The target is a polymerase beta nucleotidyltransferase domain-containing protein from the Bacteroidota/Chlorobiota group.

Target sequence: MEQIIQKAAQFFRDKPVKRAYLFGSAARGERTAESDVDILVDLDYENGADFFAFIDMQEALTELLQTKVDLVSSNGLSSFIKPQIDQEKQLIYEKI

Starting antibody Fv, with its heavy chain (HC) and light chain (LC) each numbered sequentially: VH: QVQLVQSGAEVKKPGASVKVSCKAFGYTVTVAAIHWVRQAPGQGLEWVGWIFFAHGNANYAQKFQGRVTMTRDTSISTAYMELSRLRSDDTAVYYCARVVKPKETGRYRLYWGQGTMVTVSS VL: DIQMTQSPSSVSASVGDRVTIACRASQSIYITLNWYQQRPGKAPQLLIYALNKLGSGVPSRFSGSGSGTDFTLTINSLQPEDFATYYCQQLNETSSTFGGGTKLEIK

Modelled complex:
């Protein structure tokens, strides 16, 4: 898990992302080898983020981490599940 | 060398279902997002939805919610779109598409399947 | 869903002309507005993504601009190969909507 966090944080350093968070089973310490890695991102639309870049990052993260990655943007987050995600999320990257 | 090959044309009656396949060649599709777009004869483009291969999550246009299901089989690099309870106004060419950013240009390009004509008639 | 309204529905122009095509969103959108060109009998091709970025292999006579709800595609010095139908598209993480299209015809 800590290697996944380090790889993801390094990955985001040259991406149009303001912040990235781990959430879901990985953030709760309940992850198995078959579990998805759930990552929430605050996209930096002013500095190059768009839907194509978002999909590229999801593809690249899945290859980098060698596991299924479910990338979710803050703007795509349902208000129904947001309180649970906000409670459990763990900051893994923030742009300086 | 990205290439998307779709299944052949279909003729269906109202009330039936159709399942269109889209097989990818020339790259690893297991992490790709595949978009589905349709175009009725003489009409404009209409987005149906997209599916991400890695976990099979899909998003559908509201118009198709409850009638469309997108799936994939990663072992044969194939995406599927199934549309149920067909009506005559579902007659269209159905395209799959993949977005790529070639390293050489750094700019996005779409690769499209050849299209699958689905005709719904009595 | 966000609705995209294109105008005009068709336009006639000559080789060498400058043409502007408009697209209006029903509400403000993120900068994920694309433009496509479709020649008769062909699949659409990406022209412009993220409001104003040229797709791979797209000539510089094409440009996109706009903000909020109002967006334009501009074609400078029309060429014979530019006579086609053009579509705008809003695209985000959860949905997409195309405009109704604008047919560009030779005068």
């Amino acid at each position: 898990m800590e290697q996944i966090i380090q790889k993801a944080a390094q990955f985001f350093r040259d991406k149009p992302v303001k912040r990235a968070y781990l959430f879901g089973s990985a953030a709760r310490g309940e992850r198995t080898a078959e579990s998805d890695v759930d990552i929430l991102v605050d996209l930096d639309y002013e500095n190059g983020a768009d839907f194509f870049a978002f999909i590229d990052m999801q593809e690249a993260l899945t290859e980098l981490l060698q596991t299924k990655v479910d990338l979710v943007s803050s703007n795509g987050l349902s208000s129904f599940i947001k309180p649970q995600i906000d409670q459990e999320k763990q900051l893994i990257y923030e742009k300086i | 060398q990205v290439q998307l090959v779709q299944s052949g044309a279909e003729v269906k009656k109202p009330g039936a279902s159709v399942k269109v396949s889209c097989k990818a060649f020339g790259y690893t599709v297991t992490v790709a997002a595949i978009h589905w777009v349709r175009q009725a004869p003489g009409q404009g483009l209409e987005w149906v939805g997209w599916i991400f291969f890695a976990h099979g999550n899909a998003n559908y246009a509201q118009k198709f919610q409850g009638r469309v299901t997108m799936t994939r089989d990663t072992s044969i690099s194939t995406a599927y779109m199934e549309l149920s309870r067909l009506r005559s106004d579902d007659t269209a060419v159905y395209y799959c598409a993949r977005v790529v950013k070639p390293k050489e240009t750094g700019r996005y390009r779409l690769y499209w399947g050849q299209g699958t004509m689905v005709t719904v008639s009595s | 869903d966000i609705q995209m309204t294109q105008s005009p529905s068709s336009v006639s122009a000559s080789v060498g002309d400058r043409v502007t095509i408009a697209c209006r969103a029903s509400q403000s959108i993120y900068i994920t507005l694309n433009w496509y060109q479709q020649r008769p009998g062909k699949a659409p091709q990406l022209l412009i993504y993220a409001l104003n970025k040229l797709g791979s292999g797209v000539p510089s006579r094409f440009s996109g601009s706009g903000s909020g709800t109002d967006f334009t595609l501009t074609i400078n010095s029309l060429q014979p190969e530019d006579f086609a139908t053009y579509y705008c598209q809003q695209l985000n993480e959860t949905s997409s909507t195309f405009g109704g299209g604008t047919k560009l015809e030779i005068k």

All structures and binding effects described here come from computed models of the complex and their scores, not from measurements.

## Mutant 1: HC R98S

HC R98S is predicted to impair binding relative to the start. This CDR-H3 arginine has no consistent contact with the target, yet the serine mutant cannot be placed reliably. The contacts offer no explanation, though the arginine may support the loop's shape. The start remains the working design.

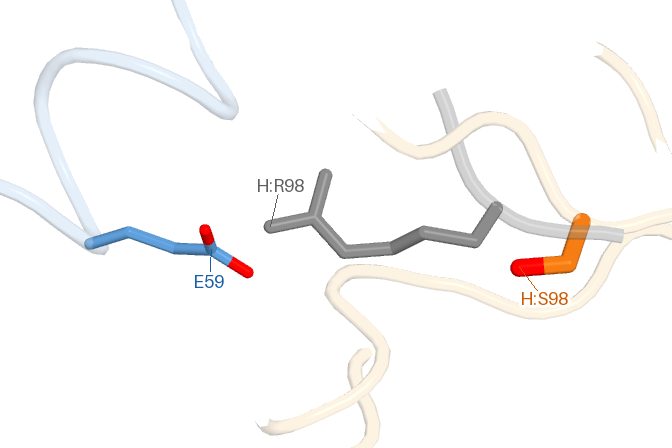
HC R98S, with the old side chain in gray, the new one in orange and target E59 in blue. These views use one predicted model apiece and draw its polar contacts as dashes; the description keeps to bonds found in a majority of the models.

## Mutant 2: HC H35S + LC N92S

HC H35S + LC N92S is far superior by the score and becomes the working design. HC H35 rests against target F51, which the serine only grazes, while LC position 92 skims F51 before and after. Elsewhere, LC I31 gains contact with target G48, and LC E93 adds packing against target Y45. Smaller residues around F51 may let the antibody settle better, but neither substitution can be credited alone.

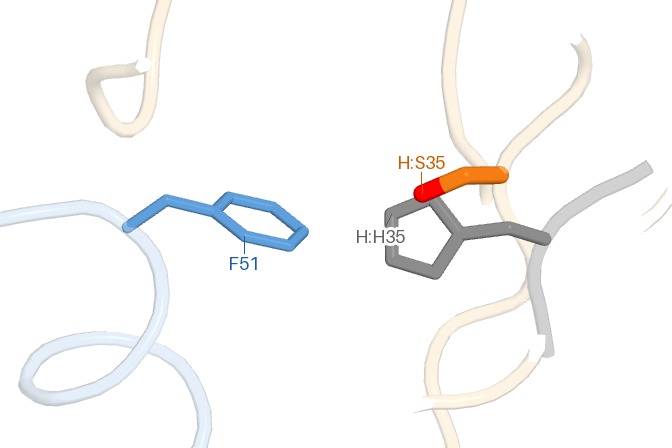
HC H35S beside target F51.

## Mutant 3: HC K101Y + LC E93I

HC K101Y + LC E93I is predicted to be very damaging and is dropped. HC K101 forms a salt bridge with target D56. LC E93 lies against target L43, Y45, F54 and S73, hydrogen bonding to Y45 and S73. Tyrosine lacks the charge and isoleucine the polar groups for those bonds, so either could explain why no dependable binding mode emerges.

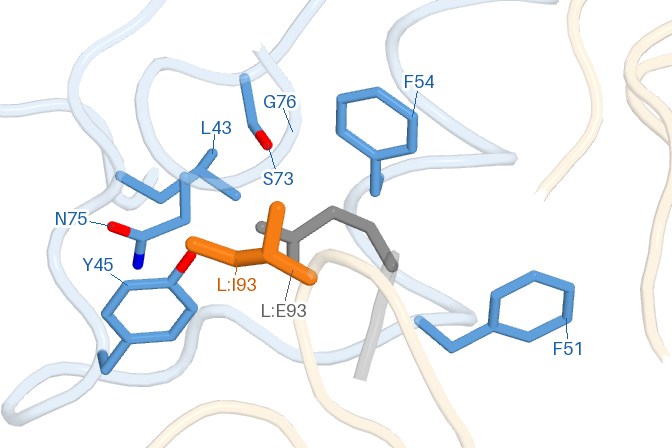
LC E93I overlaid on the earlier pose, among target residues including L43, Y45, F54 and S73.

## Mutant 4: HC A32H + A33M

HC A32H + A33M is expected to hurt badly, so both alanines stay. The histidine turns a faint contact with target E59 into a firm one, and the methionine reaches target F51 as well as I55. However, the pose shifts. HC Y108 gains a hydrogen bond to the target A53 backbone, but HC N57 loses its bond to target D70, and LC I31 and L91 leave target G48 and F52, respectively. The added bulk probably displaces the antibody.

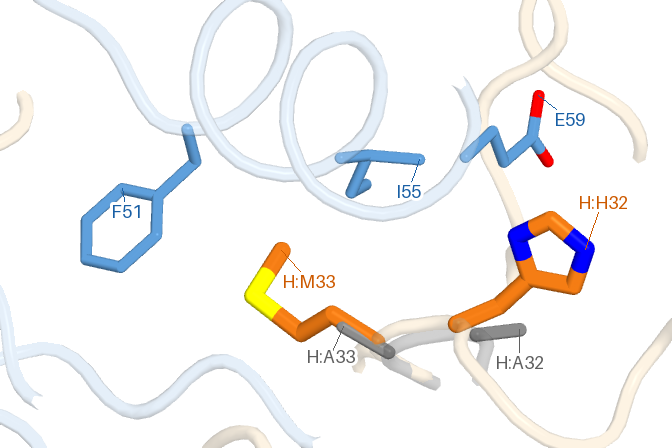
HC A32H + A33M near target F51, I55 and E59, with the old binder overlaid on the new pose.

## Mutant 5: LC A50N + T94Y

By the score, LC A50N + T94Y is far inferior, and it is set aside. LC position 50 still only brushes target D50, and LC position 94 still meets target N75. LC N34 picks up target F52, while LC I31 loses target G48. These modest changes do not explain so large a drop.

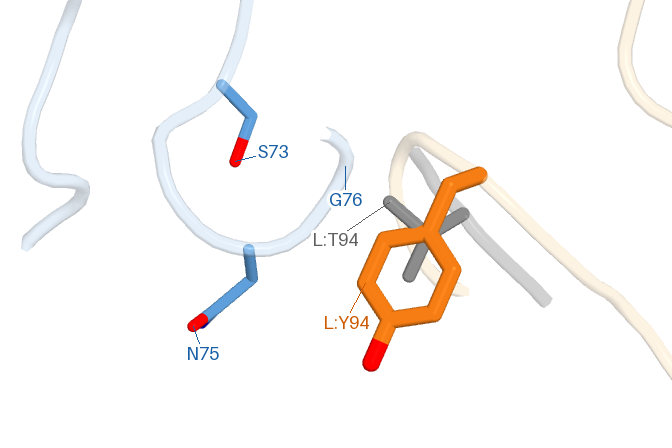
LC T94Y with target S73, N75 and G76.

## Mutant 6: HC A33V

HC A33V is predicted to impair binding severely and is not kept. Alanine sits snugly against target I55, whereas the larger valine makes only marginal contact. LC N34 gains target F52, but LC L91 loses it, and the bond from HC N57 to target D70 disappears again. This CDR-H1 site appears too tight for a branched side chain.

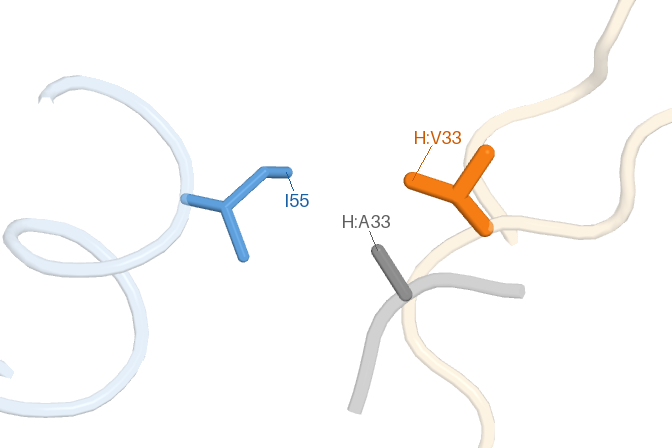
HC A33V next to target I55.

## Mutant 7: LC T32R

LC T32R is predicted to improve binding and joins the working design. Threonine contacts target D50, while arginine spans both D50 and Y45. A long, positive side chain plausibly suits this acidic and aromatic patch, although no salt bridge is modelled. HC A33 and F52 also gain target F51, and HC V99 gains target I55, while HC N57 gives up its bond to target D70.

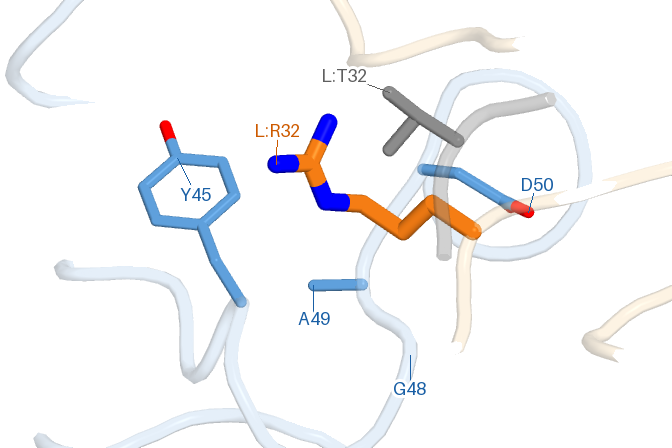
LC T32R among target Y45, G48, A49 and D50.

## Mutant 8: HC A54D

HC A54D is expected to hurt, and the working design keeps its alanine. That CDR-H2 residue lightly touches target Q58, K68, V69 and D70. Aspartate adds packing and a backbone hydrogen bond with target K68, but brings its negative charge close to target D70. The repulsion, along with a lost salt bridge between HC K103 and target E63, may outweigh the gains.

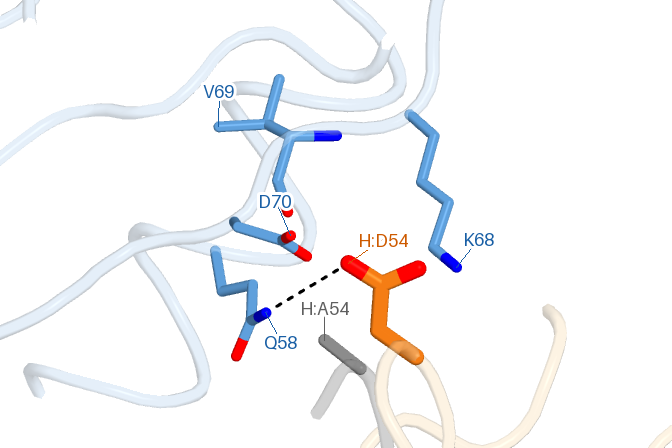
HC A54D facing target Q58, K68, V69 and D70.

## Mutant 9: HC Y108L + LC E93Q

HC Y108L + LC E93Q is predicted to be highly damaging and is discarded. Leucine preserves the tyrosine's packing against target F52 and D56, but not its hydrogen bond to the F52 backbone. Glutamine retains only contact with target Y45, losing the glutamate's hydrogen bonds and wider reach. Other contacts rearrange, with HC A33 and F52 both leaving target I55. Lost polar anchoring at either site could be responsible.

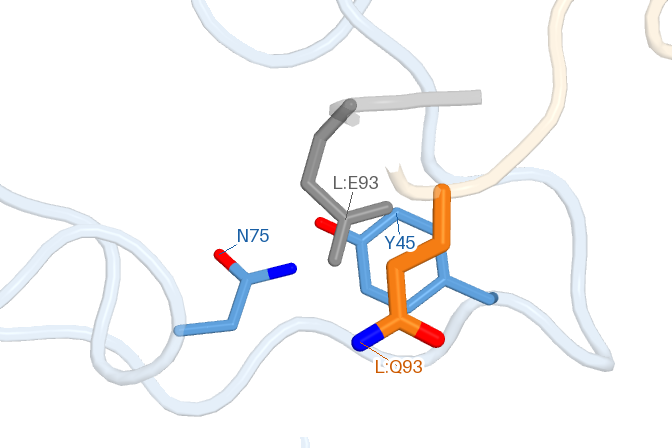
LC E93Q near target Y45 and N75, with the old binder overlaid on the new pose.

## Mutant 10: HC S35L + V99P

HC S35L + V99P is predicted to be advantageous, and both substitutions enter the working design. Leucine makes solid contact with target F51, which serine hardly reaches. Proline keeps the valine's contact with target I55 but releases target F52. HC W50 gains target F54 and I55, HC F52 trades target F51 for Q58, and HC A33 eases off target F51 and I55. A better hydrophobic fit is a reasonable inference for the pair as a whole.

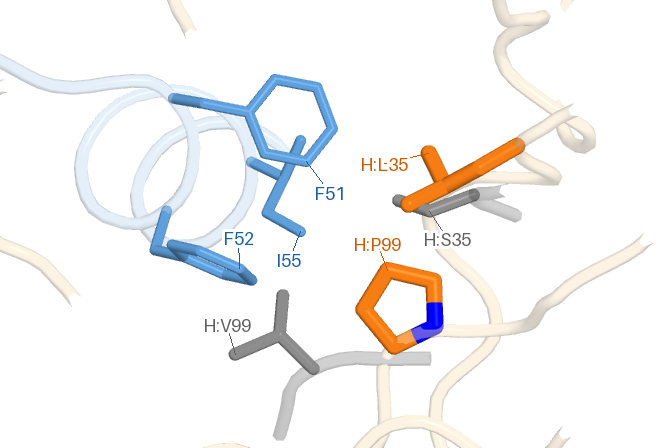
HC S35L + V99P around target F51, F52 and I55.

## Mutant 11: HC A54D + K101T

HC A54D + K101T is inferior by the score and goes no further. Where alanine grazes target K68, aspartate again puts a like charge near target D70. Threonine reduces the lysine's salt bridge with target D56 to a glancing contact. Among other shifts, HC Y108 gains a hydrogen bond to the target F52 backbone and LC Y30 loses one to target E46. Both substitutions look electrostatically unfavorable here.

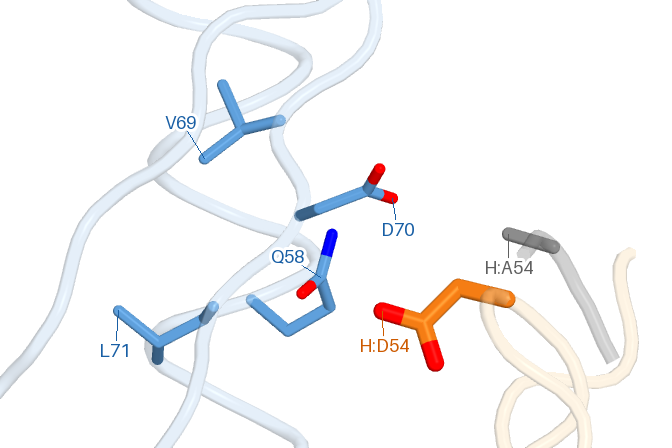
HC A54D with target Q58, V69, D70 and L71.

## Mutant 12: HC H55S

HC H55S is predicted to be tolerated, with no clear gain, so histidine stays. Its ring leans on target D70, which the shorter serine scarcely reaches. That contact seems to contribute little.

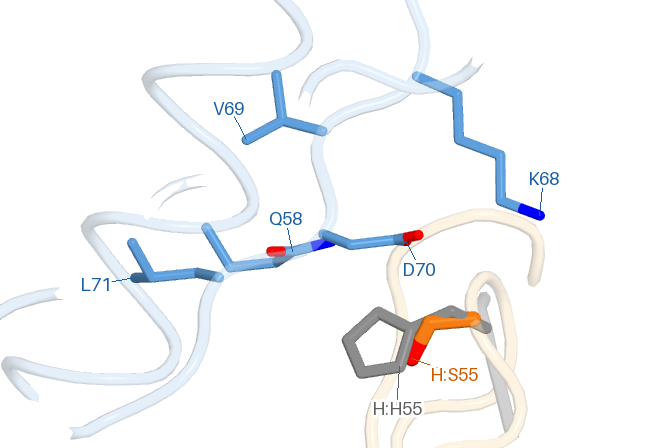
HC H55S near target Q58 and the stretch from K68 to L71.

## Mutant 13: HC A54D + LC T94Y

HC A54D + LC T94Y is about level by the score and is not adopted. Tyrosine maintains the threonine's contact with target N75. Aspartate, like alanine, skims target K68, and it also brushes Q58. This time its charge is not modelled close to target D70, which may explain the absent penalty. The result also hints that LC A50N is the problem in mutant 5, though the backgrounds differ.

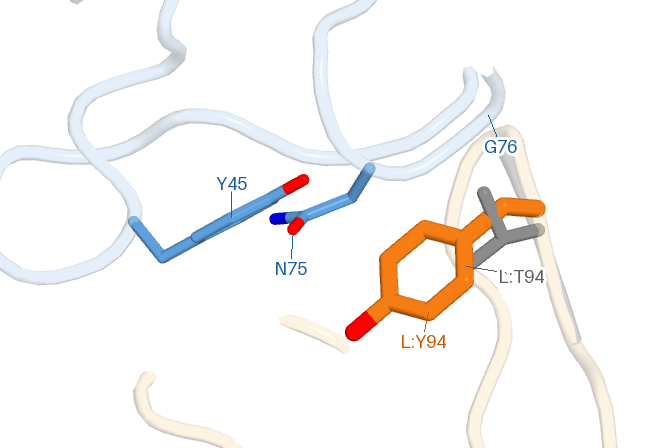
LC T94Y alongside target Y45, N75 and G76.

## Mutant 14: HC T30S + LC R32H

HC T30S + LC R32H is predicted to impair binding greatly and is dropped. Serine adds a hydrogen bond to target E59 where threonine has no lasting contact. Histidine keeps target Y45 but loses D50, consistent with a role for arginine's length or charge. Despite some gains elsewhere, HC K101 loses its salt bridge, HC W50 leaves target F54 and HC P99 leaves target I55. Neither substitution is tested alone.

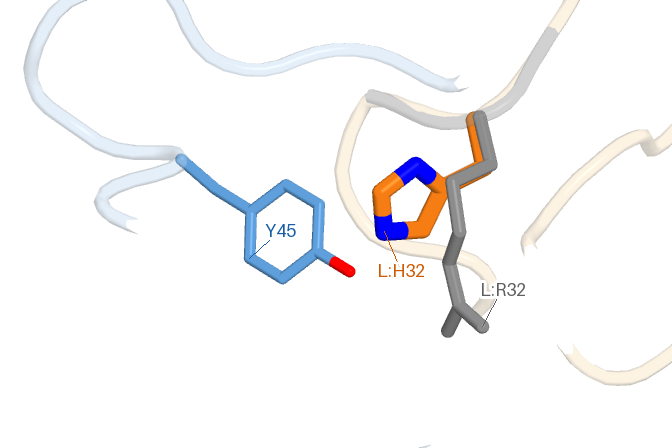
LC R32H beside target Y45, with the old binder overlaid on the new pose.

## Mutant 15: HC A33G + LC Y49R

HC A33G + LC Y49R is expected to neither help nor hurt, leaving the working design unchanged. Glycine, like alanine, only brushes target F51 and I55. Arginine keeps the framework tyrosine's contact with target F52, adding a salt bridge to target D50 and a hydrogen bond to the G48 backbone. HC W50, however, loses target F54 and I55, so polar gains may be offset by poorer packing.

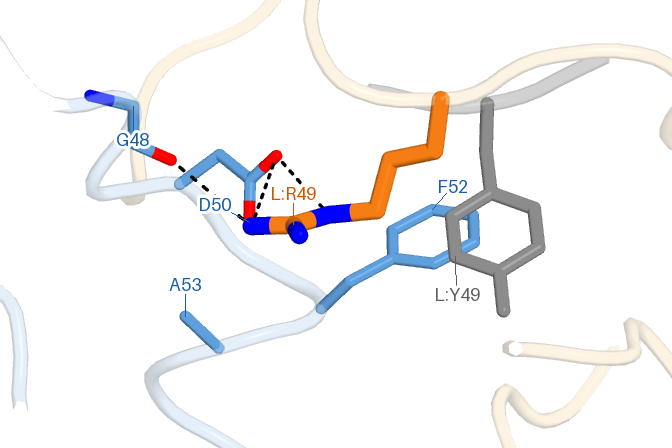
LC Y49R among target G48, D50, F52 and A53.

## Mutant 16: HC F52L + LC Y30F

HC F52L + LC Y30F is predicted to be tolerated but is not carried forward. Leucine holds target Q58 while giving up the ring's contacts with target F54 and I55. LC F30 still lies against target Y45 and E46, without the hydroxyl that bonds to E46. New packing and a hydrogen bond from HC H55 to the backbone of target V69 may compensate.

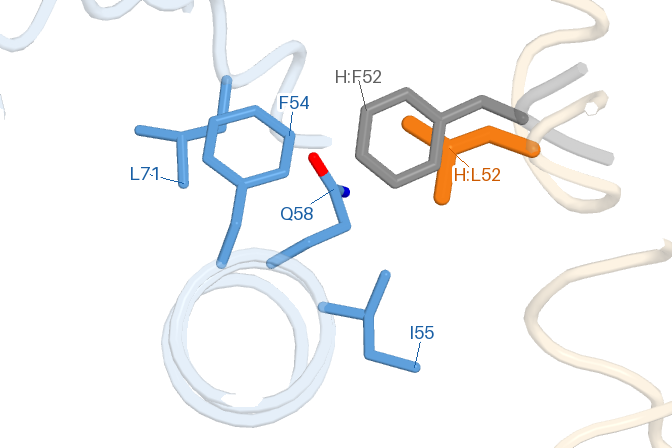
HC F52L with target F54, I55, Q58 and L71.

## Mutant 17: HC A32I + F52I

By the score, HC A32I + F52I roughly matches the working design, which stays as it is. HC I32 exchanges alanine's faint contact with target I55 for a firmer one with target E59. HC I52 keeps only target Q58, as leucine does, suggesting that an aromatic ring is optional there.

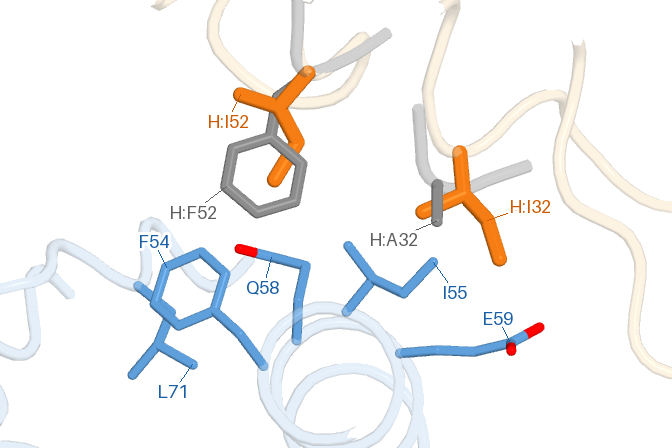
HC A32I + F52I near target F54, I55, Q58, E59 and L71.

## The best design

Mutant 10 is the best overall. It carries HC H35L + V99P and LC T32R + N92S, is far superior to the start by the score, and has a confidently predicted interface.

Its sequence: VH: QVQLVQSGAEVKKPGASVKVSCKAFGYTVTVAAILWVRQAPGQGLEWVGWIFFAHGNANYAQKFQGRVTMTRDTSISTAYMELSRLRSDDTAVYYCARPVKPKETGRYRLYWGQGTMVTVSS VL: DIQMTQSPSSVSASVGDRVTIACRASQSIYIRLNWYQQRPGKAPQLLIYALNKLGSGVPSRFSGSGSGTDFTLTINSLQPEDFATYYCQQLSETSSTFGGGTKLEIK

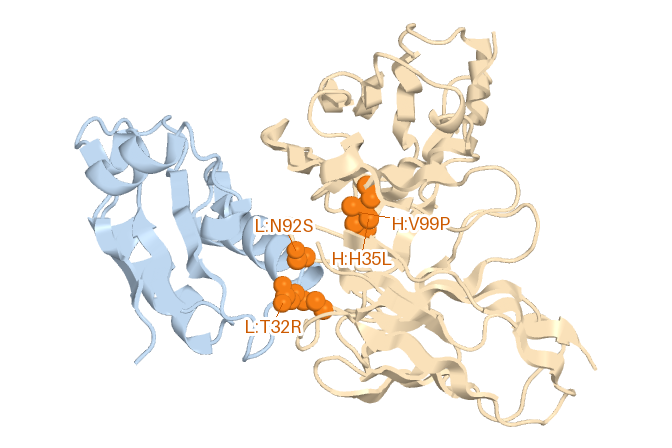
The final complex, with the target in pale blue, the binder in pale orange and side chains that differ from the start as orange spheres.

## What this target wants

The predictions favor hydrophobic cover for the target's helical F51, F52, F54 and I55, supplied by HC L35, W50, F52, P99 and Y108 with LC Y49 and L91. Fit seems to matter more than bulk: HC position 33 does best small, with glycine tolerated and the mutants carrying valine or methionine faring poorly.

Around that core, the models favor a long, positive LC R32 across target Y45 and D50, an acidic LC E93 hydrogen bonding to target Y45 and S73, and HC K101 and Y108 offering a charge and a hydrogen bond to target D56. Of these, only LC R32 is isolated by a single substitution.

There appears to be room for aliphatic residues at HC position 52, serine at HC 55 and phenylalanine at LC 30. The predictions argue against crowding HC position 33, removing the polar anchors, placing a negative charge close to target D70, or treating HC R98 as expendable because it lacks a steady target contact.